Side-chain swaps in a minibinder against a Bacillota winged helix-turn-helix regulator

The target was a winged helix-turn-helix transcriptional regulator from Bacillota, possibly one domain of a longer protein.

Target sequence: MEHVFIENAKLFKALGDPKRLKIIELLSKGEMCACKILEAFEMSQSTLSHHLKILSDCGLIKGRNEGKWIHYSLNKDNLEKIQQLLEGLNK

Starting binder, 81 residues: DDDDDDDDDDDDDDLVEAVLEQAYNFAGPGSEAYKLIEKAVKKHGKKKVAKELDDIVNEGMKTGDPDKAEEKILKKLKKLI

In silico complex, binder last:
Amino acid sequence: MEHVFIENAKLFKALGDPKRLKIIELLSKGEMCACKILEAFEMSQSTLSHHLKILSDCGLIKGRNEGKWIHYSLNKDNLEKIQQLLEGLNK
Amino acid sequence: DDDDDDDDDDDDDDLVEAVLEQAYNFAGPGSEAYKLIEKAVKKHGKKKVAKELDDIVNEGMKTGDPDKAEEKILKKLKKLI
């Protein structure tokens, strides 16, 4: 199987969850610490960290340690790849 | 071959690692609390230590007070060791 299909499937699987889509929307407004992201949800920090790991492992978000907190931001290059993929299929 | 997206309740090992990772972040590298987490994990295993720290870590995340979370981690683990 072509490597590009495997990687794209990971990206779409990561986006195929309502909670992860909400995380992406929150981060579209700027970098956020995990504690601020958690305020938007009714879940444990470990459940949130799992969702963040899924998004980070496929490259949709980036984590940055600052003191005692982890801050997350979008990896816009990979979001642009999804946008370009969908545009190509829509032609 | 990787994670799947239905695991809010499925992957106990990931949840255990997430609790410990945040506990380590609250403690900060080189602190007494950090060293006690390492010692407790060696002695009791990751799952037990994560269970002991879960409520403290969740509270610290919710309140946004990592110094208080570190203090509670230290107290809890001194009793556990």
């Amino acid at each position: 199987m072509e490597h590009v299909f495997i990687e794209n499937a990971k990206l779409f699987k990561a986006l195929g969850d309502p909670k992860r889509l909400k995380i992406i929307e929150l981060l579209s407004k700027g970098e956020m610490c995990a504690c601020k992201i958690l305020e938007a949800f009714e879940m444990s920090q470990s459940t949130l960290s799992h969702h963040l790991k899924i998004l980070s492992d496929c490259g949709l978000i980036k984590g940055r340690n600052e003191g005692k907190w982890i801050h997350y931001s979008l990896n816009k290059d990979n979001l642009e790849k999804i946008q370009q993929l969908l545009e190509g299929l829509n032609k | 071959d990787d994670d799947d997206d239905d695991d809010d309740d499925d992957d106990d090992d990931d949840l255990v690692e997430a609790v410990l990772e945040q506990a380590y972040n609250f403690a900060g590298p080189g602190s007494e609390a950090y060293k006690l987490i390492e010692k407790a994990v060696k002695k009791h295993g990751k799952k037990k230590v994560a269970k002991e720290l879960d409520d403290i870590v969740n509270e610290g995340m919710k309140t946004g007070d990592p110094d208080k979370a570190e203090e509670k981690i230290l107290k809890k683990l001194k009793k556990l060791i």

The site took in the target's helical residues A34, C35, L38, E39, Q45, S46, T47, S49, H50 and K53, strand residues N65, W69 and I70, and loop residues F41, E42, M43, S44, G67 and K68. All structures and outcomes here were computed, and none was measured. Each candidate carried one swap in the binder and was compared with the template, the best design up to that point. The first template was the starting binder, which the prediction could not place reliably on the target.

1. A18Q replaced a small side chain in the binder's first helix, where no contacts could be assigned. This candidate was predicted to bind more weakly than the template and was dropped. It had no dependable pose either, so the cause was uncertain, though glutamine may have been too bulky for the position.

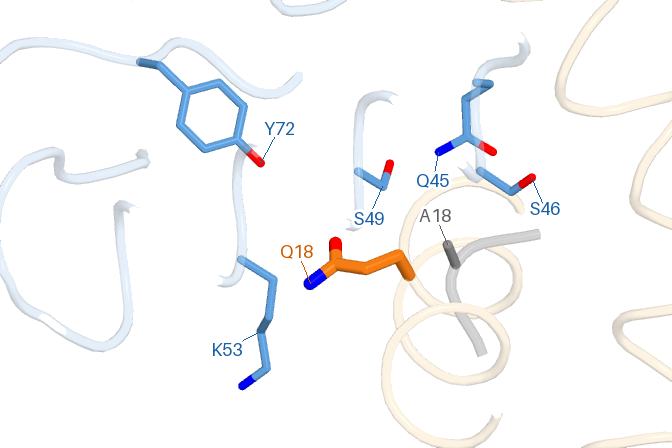
A18Q with target Q45, S46, S49, K53 and Y72, showing the old side chain in gray, the new one in orange and the target's residues in blue. Dashes in these pictures mark polar contacts in a single prediction; the text counts only contacts that most of the models share.

2. D4E lengthened an aspartate with no known partner in the acidic run that begins helix 1. The variant was expected to keep the template's affinity and was not retained. Its placement remained uncertain, and a swap that preserved the negative charge had perhaps changed little.

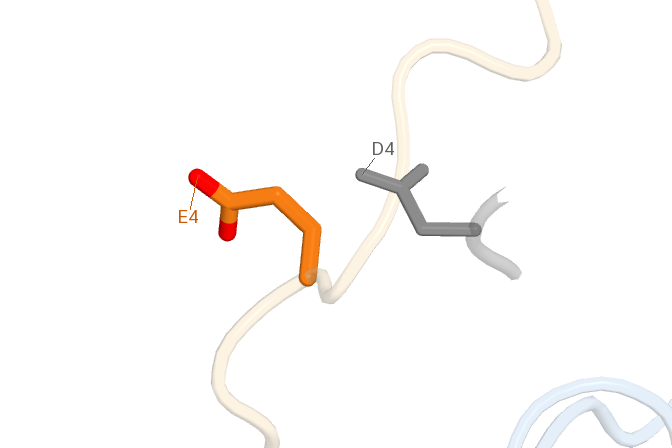
D4E, with the old binder laid onto the new pose and no target residue near enough to draw.

3. D67Q exchanged an acid for a neutral amide in helix 4, again with no established contacts to start from. Predicted affinity was similar to the template's, and D67 stayed. Removing this charge did not give the binder a defined position on the target.

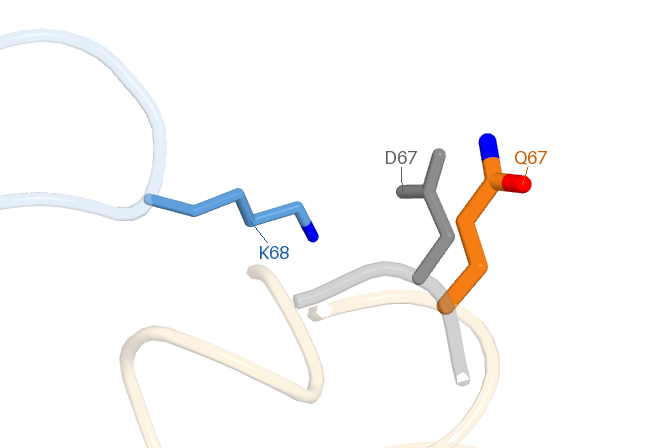
D67Q with target K68.

4. D7Q made the same exchange in the acidic run of helix 1, where the aspartate's partners were unknown. Per the model, it probably did not alter affinity, and the template stood. The complex was still too uncertain to show whether the glutamine touched anything.

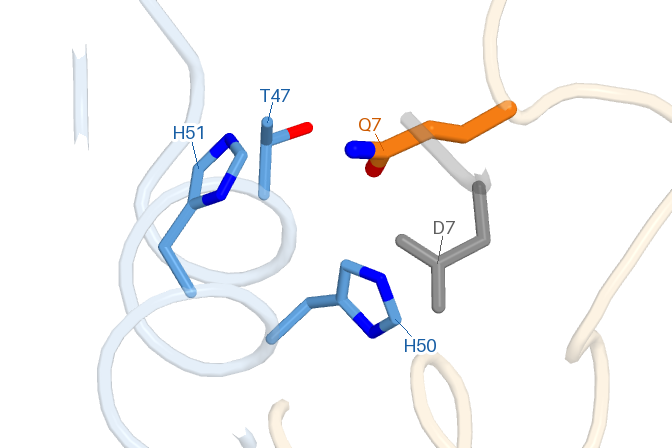
D7Q with target T47, H50 and H51, the old binder laid onto the new pose.

5. D3S put a small hydroxyl side chain near the start of helix 1, in place of another aspartate without assigned contacts. The computed verdict was neutral, and the swap was left behind. No reliable pose emerged, which suggested that trimming one charge from this run was too little to matter.

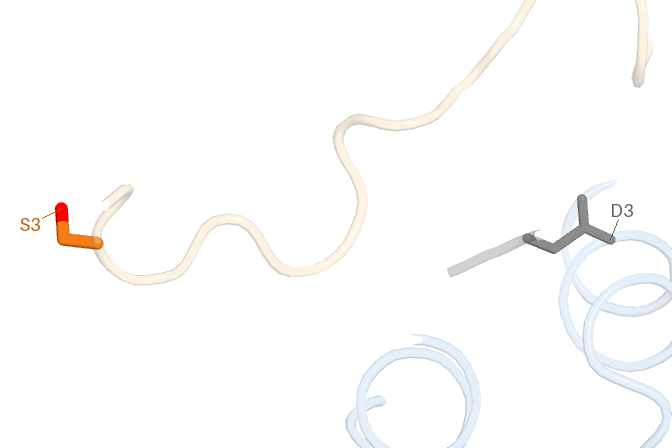
D3S, with the old binder laid onto the new pose and no target residue within drawing range.

6. F26V replaced an aromatic ring in helix 1, its contacts still undetermined, with a short branched side chain. Compared with the template, the candidate showed a predicted loss of affinity, so F26 stayed. Neither design was placed well enough for contacts to explain this. Valine offers less nonpolar surface and suits helices less well, and either could have contributed.

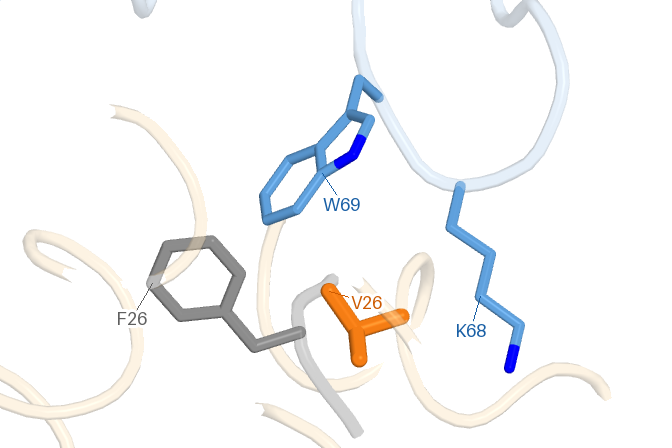
F26V with target K68 and W69.

7. G64K added a long, positively charged side chain to the loop between helices 3 and 4, where the glycine had no identifiable partner. This candidate was predicted to bind more strongly and became the template. The binder now took up a well-defined pose, with K64 lying against target C35 and W69 and forming a salt bridge to target E39. Lysine probably suited this patch because its hydrocarbon stem could cover the nonpolar residues while its charged tip reached the acid.

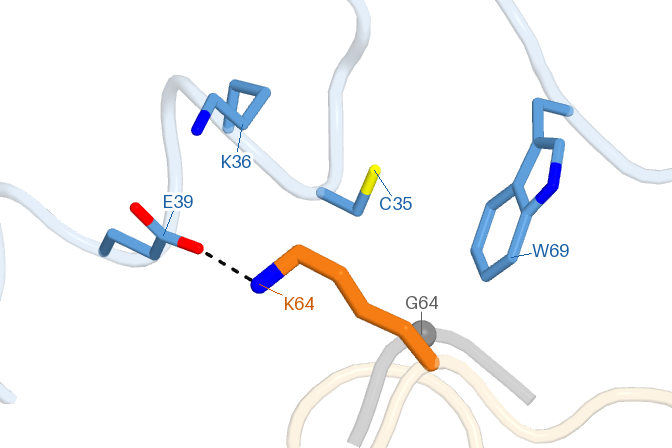
G64K with target C35, K36, E39 and W69.

8. L15S shortened a helix 1 leucine that rested against target S46 and H50. The variant was expected to lose affinity and was set aside. With serine there, the binder could no longer be placed reliably. The leucine had probably supplied close packing that a small polar group could not, even though both of its partners were polar.

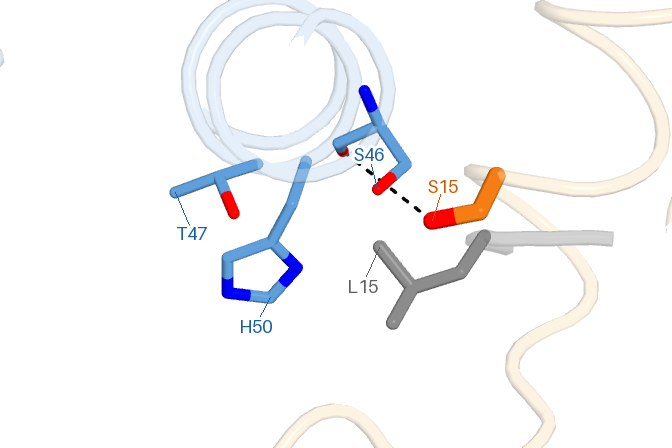
L15S with target S46, T47 and H50.

9. M61Q changed a helix 3 methionine that nestled among target A34, C35, L38, Q45 and W69. Predicted affinity was far lower than the template's, and M61 was kept. The pose became uncertain as well. Glutamine is close to methionine in length, so polarity was the likely problem: an amide in this mostly nonpolar pocket would give up water and find few hydrogen bonds in return.

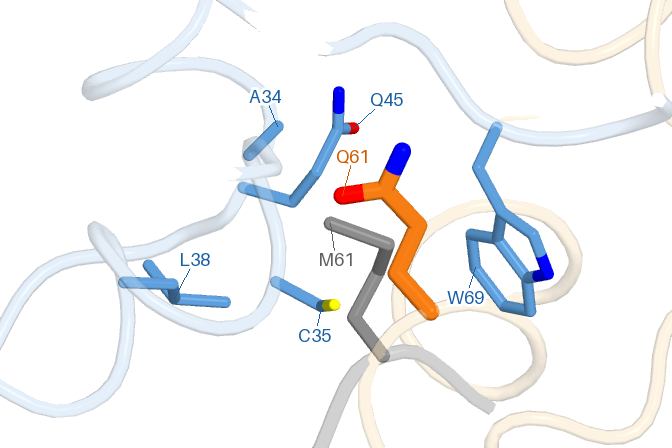
M61Q with target A34, C35, L38, Q45 and W69.

10. K62R exchanged one basic residue for another in helix 3, where the lysine made no lasting contact with the target. Per the model, the swap probably boosted affinity, and it joined G64K in the template. R62 hydrogen-bonded to the backbone of target L38, F41 and M43 and also leaned on L38. Since the charge was unchanged, the gain probably came from arginine's reach and its flat guanidinium group, which can donate to several carbonyl oxygens at once where a target helix gives way to a loop.

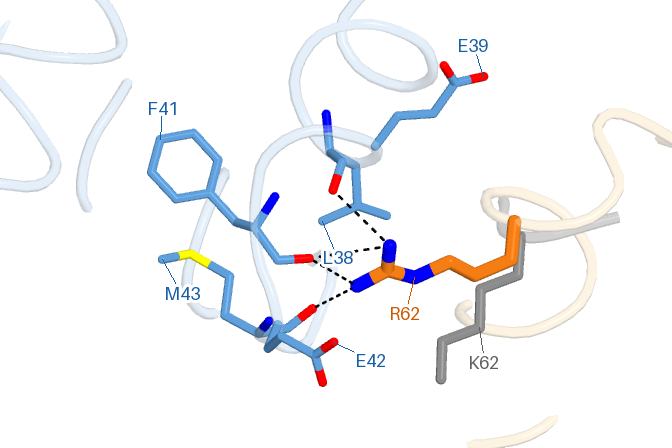
K62R with target L38, E39, F41, E42 and M43.

11. A18G removed the methyl group from a helix 1 alanine that sat against target S46 and hydrogen-bonded through its backbone to target Q45. The computed verdict was a loss, and the template was unchanged. G18 only grazed target Q45 and S49, and the hydrogen bond was gone. New packing of binder E21 on target I70 and binder N58 on target Q45 did not make up the difference. With both glutamine and glycine faring worse, the position seemed to need a side chain small enough for close approach yet able to fill the gap and steady the helix.

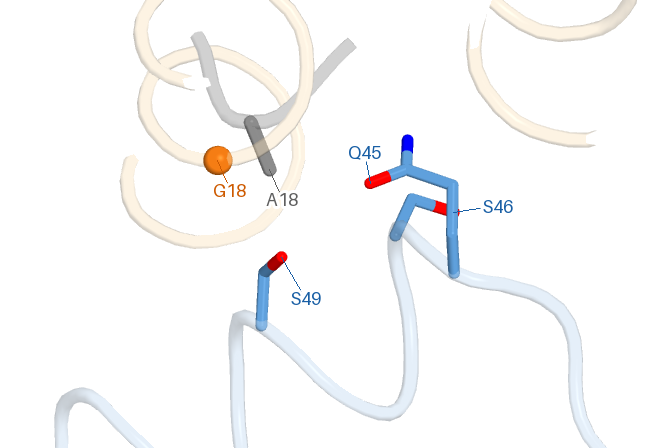
A18G with target Q45, S46 and S49.

12. Q22Y put an aromatic ring in place of a helix 1 glutamine that lay against target Q45 and hydrogen-bonded to the backbone of target K68. Compared with the template, the candidate showed a large predicted loss of affinity and was discarded. It had no trustworthy pose. The rigid ring probably could neither fit the space nor present its hydroxyl where the flexible amide had met the backbone.

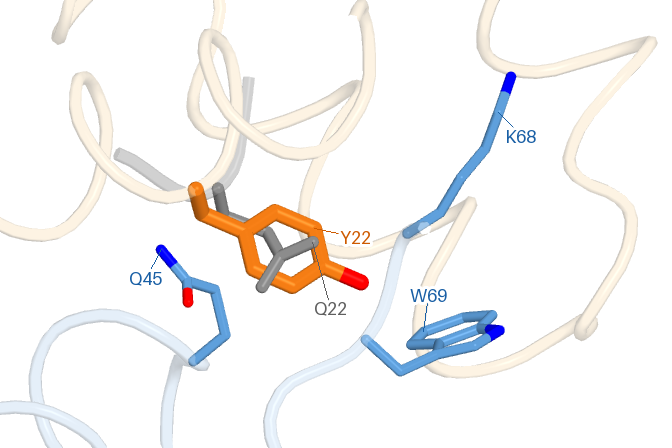
Q22Y with target Q45, K68 and W69, the variant laid onto the earlier design's pose.

13. D6Q neutralized an aspartate early in helix 1 that had no consistent partner on the target. This candidate was predicted to bind about as strongly as the template and was not adopted. Q6 found no partner either. Like the swaps at positions 3, 4 and 7, this suggested that the beginning of the acidic run mattered little.

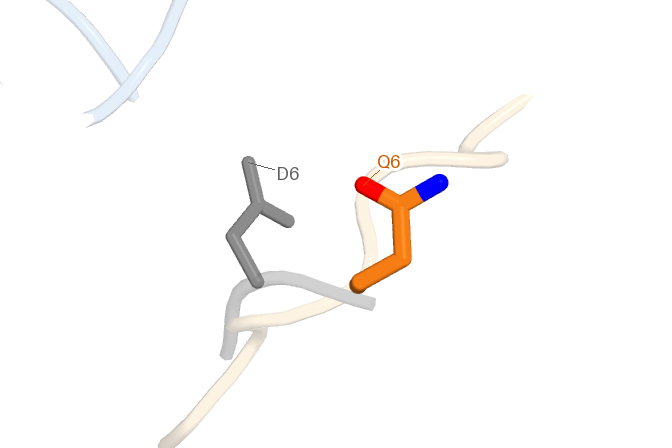
D6Q, with the old binder laid onto the new pose and no target residue close enough to show.

14. V19F enlarged a helix 1 valine that only brushed target Q45 and S46. The variant was expected to lose much of the template's affinity, so V19 stayed. The prediction no longer settled on a pose. Light contact had apparently not meant spare room, and the ring may have crowded the target or disturbed the binder's own helix packing.

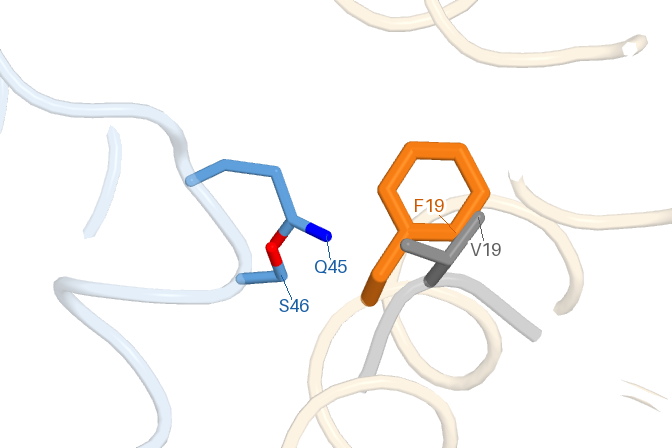
V19F with target Q45 and S46, the variant laid onto the earlier design's pose.

15. D67E lengthened a helix 4 aspartate that made only glancing contact with target K68. Predicted affinity was similar to the template's, and the swap was not carried forward. E67 had no persistent contact with the target, so the extra reach produced no salt bridge. Together with D67Q, this pointed to a peripheral position where neither length nor charge counted for much.

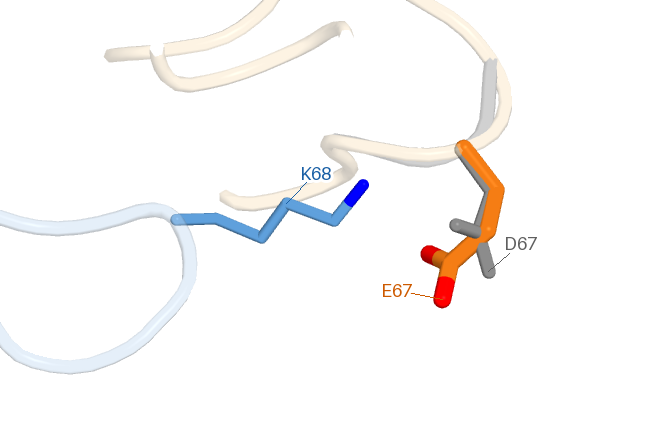
D67E with target K68.

16. N25R placed a long basic side chain in helix 1, where the asparagine had rested on target K68 alone. Per the model, the swap probably raised affinity by a large margin, and it entered the template. R25 packed along target K68, W69 and I70, while a salt bridge between binder E70 and target K68 was lost. The wider coverage of the target's loop and strand, the wing of this fold, probably outweighed that loss. Arginine seemed to serve here as a packing surface, since it formed no salt bridge with the target.

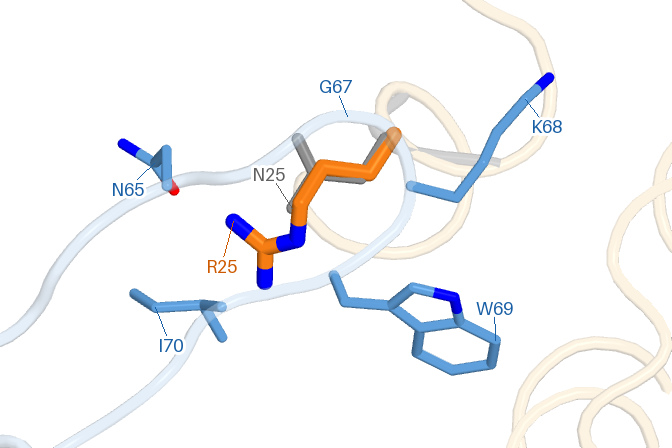
N25R with target N65, G67, K68, W69 and I70.

The best design overall carried N25R+K62R+G64K. It was predicted to bind far more strongly than the starting binder, with a confidently modelled interface.

Final binder: DDDDDDDDDDDDDDLVEAVLEQAYRFAGPGSEAYKLIEKAVKKHGKKKVAKELDDIVNEGMRTKDPDKAEEKILKKLKKLI

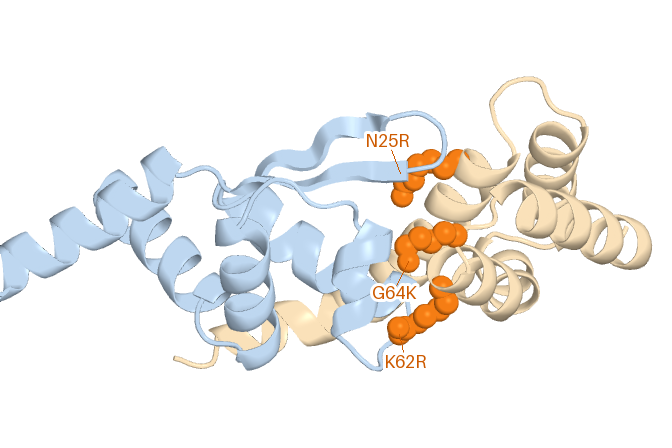
The whole final complex, with the target in pale blue, the binder in pale orange and the side chains that differ from the start as orange spheres.

The predictions favored a binder that gripped this target with two helices and a loop. In helix 3, position 61 needed a nonpolar side chain, here methionine, for the pocket formed by target A34, C35, Q45 and W69. Beside it, arginine at 62 engaged the backbone of target L38, F41 and M43, and lysine at loop position 64 combined packing on target C35 and W69 with a salt bridge to target E39.

Along helix 1, the predictions favored leucine at 15 and alanine at 18 against target S46, a compact valine at 19, and glutamine at 22 to reach the backbone of target K68. The wing was best served by a long arginine at 25 and an aromatic residue at 26, where phenylalanine packed on target W69 and bonded through its backbone to target K68. Binder D11, D14, V57, N58 and P66 also made contacts, but their preferences went untested.

The changes to avoid were, above all, a polar amide at 61 and aromatic bulk at 19 or 22, followed by smaller side chains at 15 or 26 and either glycine or glutamine at 18. Swaps at 3, 4, 6, 7 and 67 made little predicted difference, though most were judged without a reliable pose. What the predictions favored was a snug, undisturbed core bordered by long basic side chains that could pack against the target or meet its acid and backbone groups.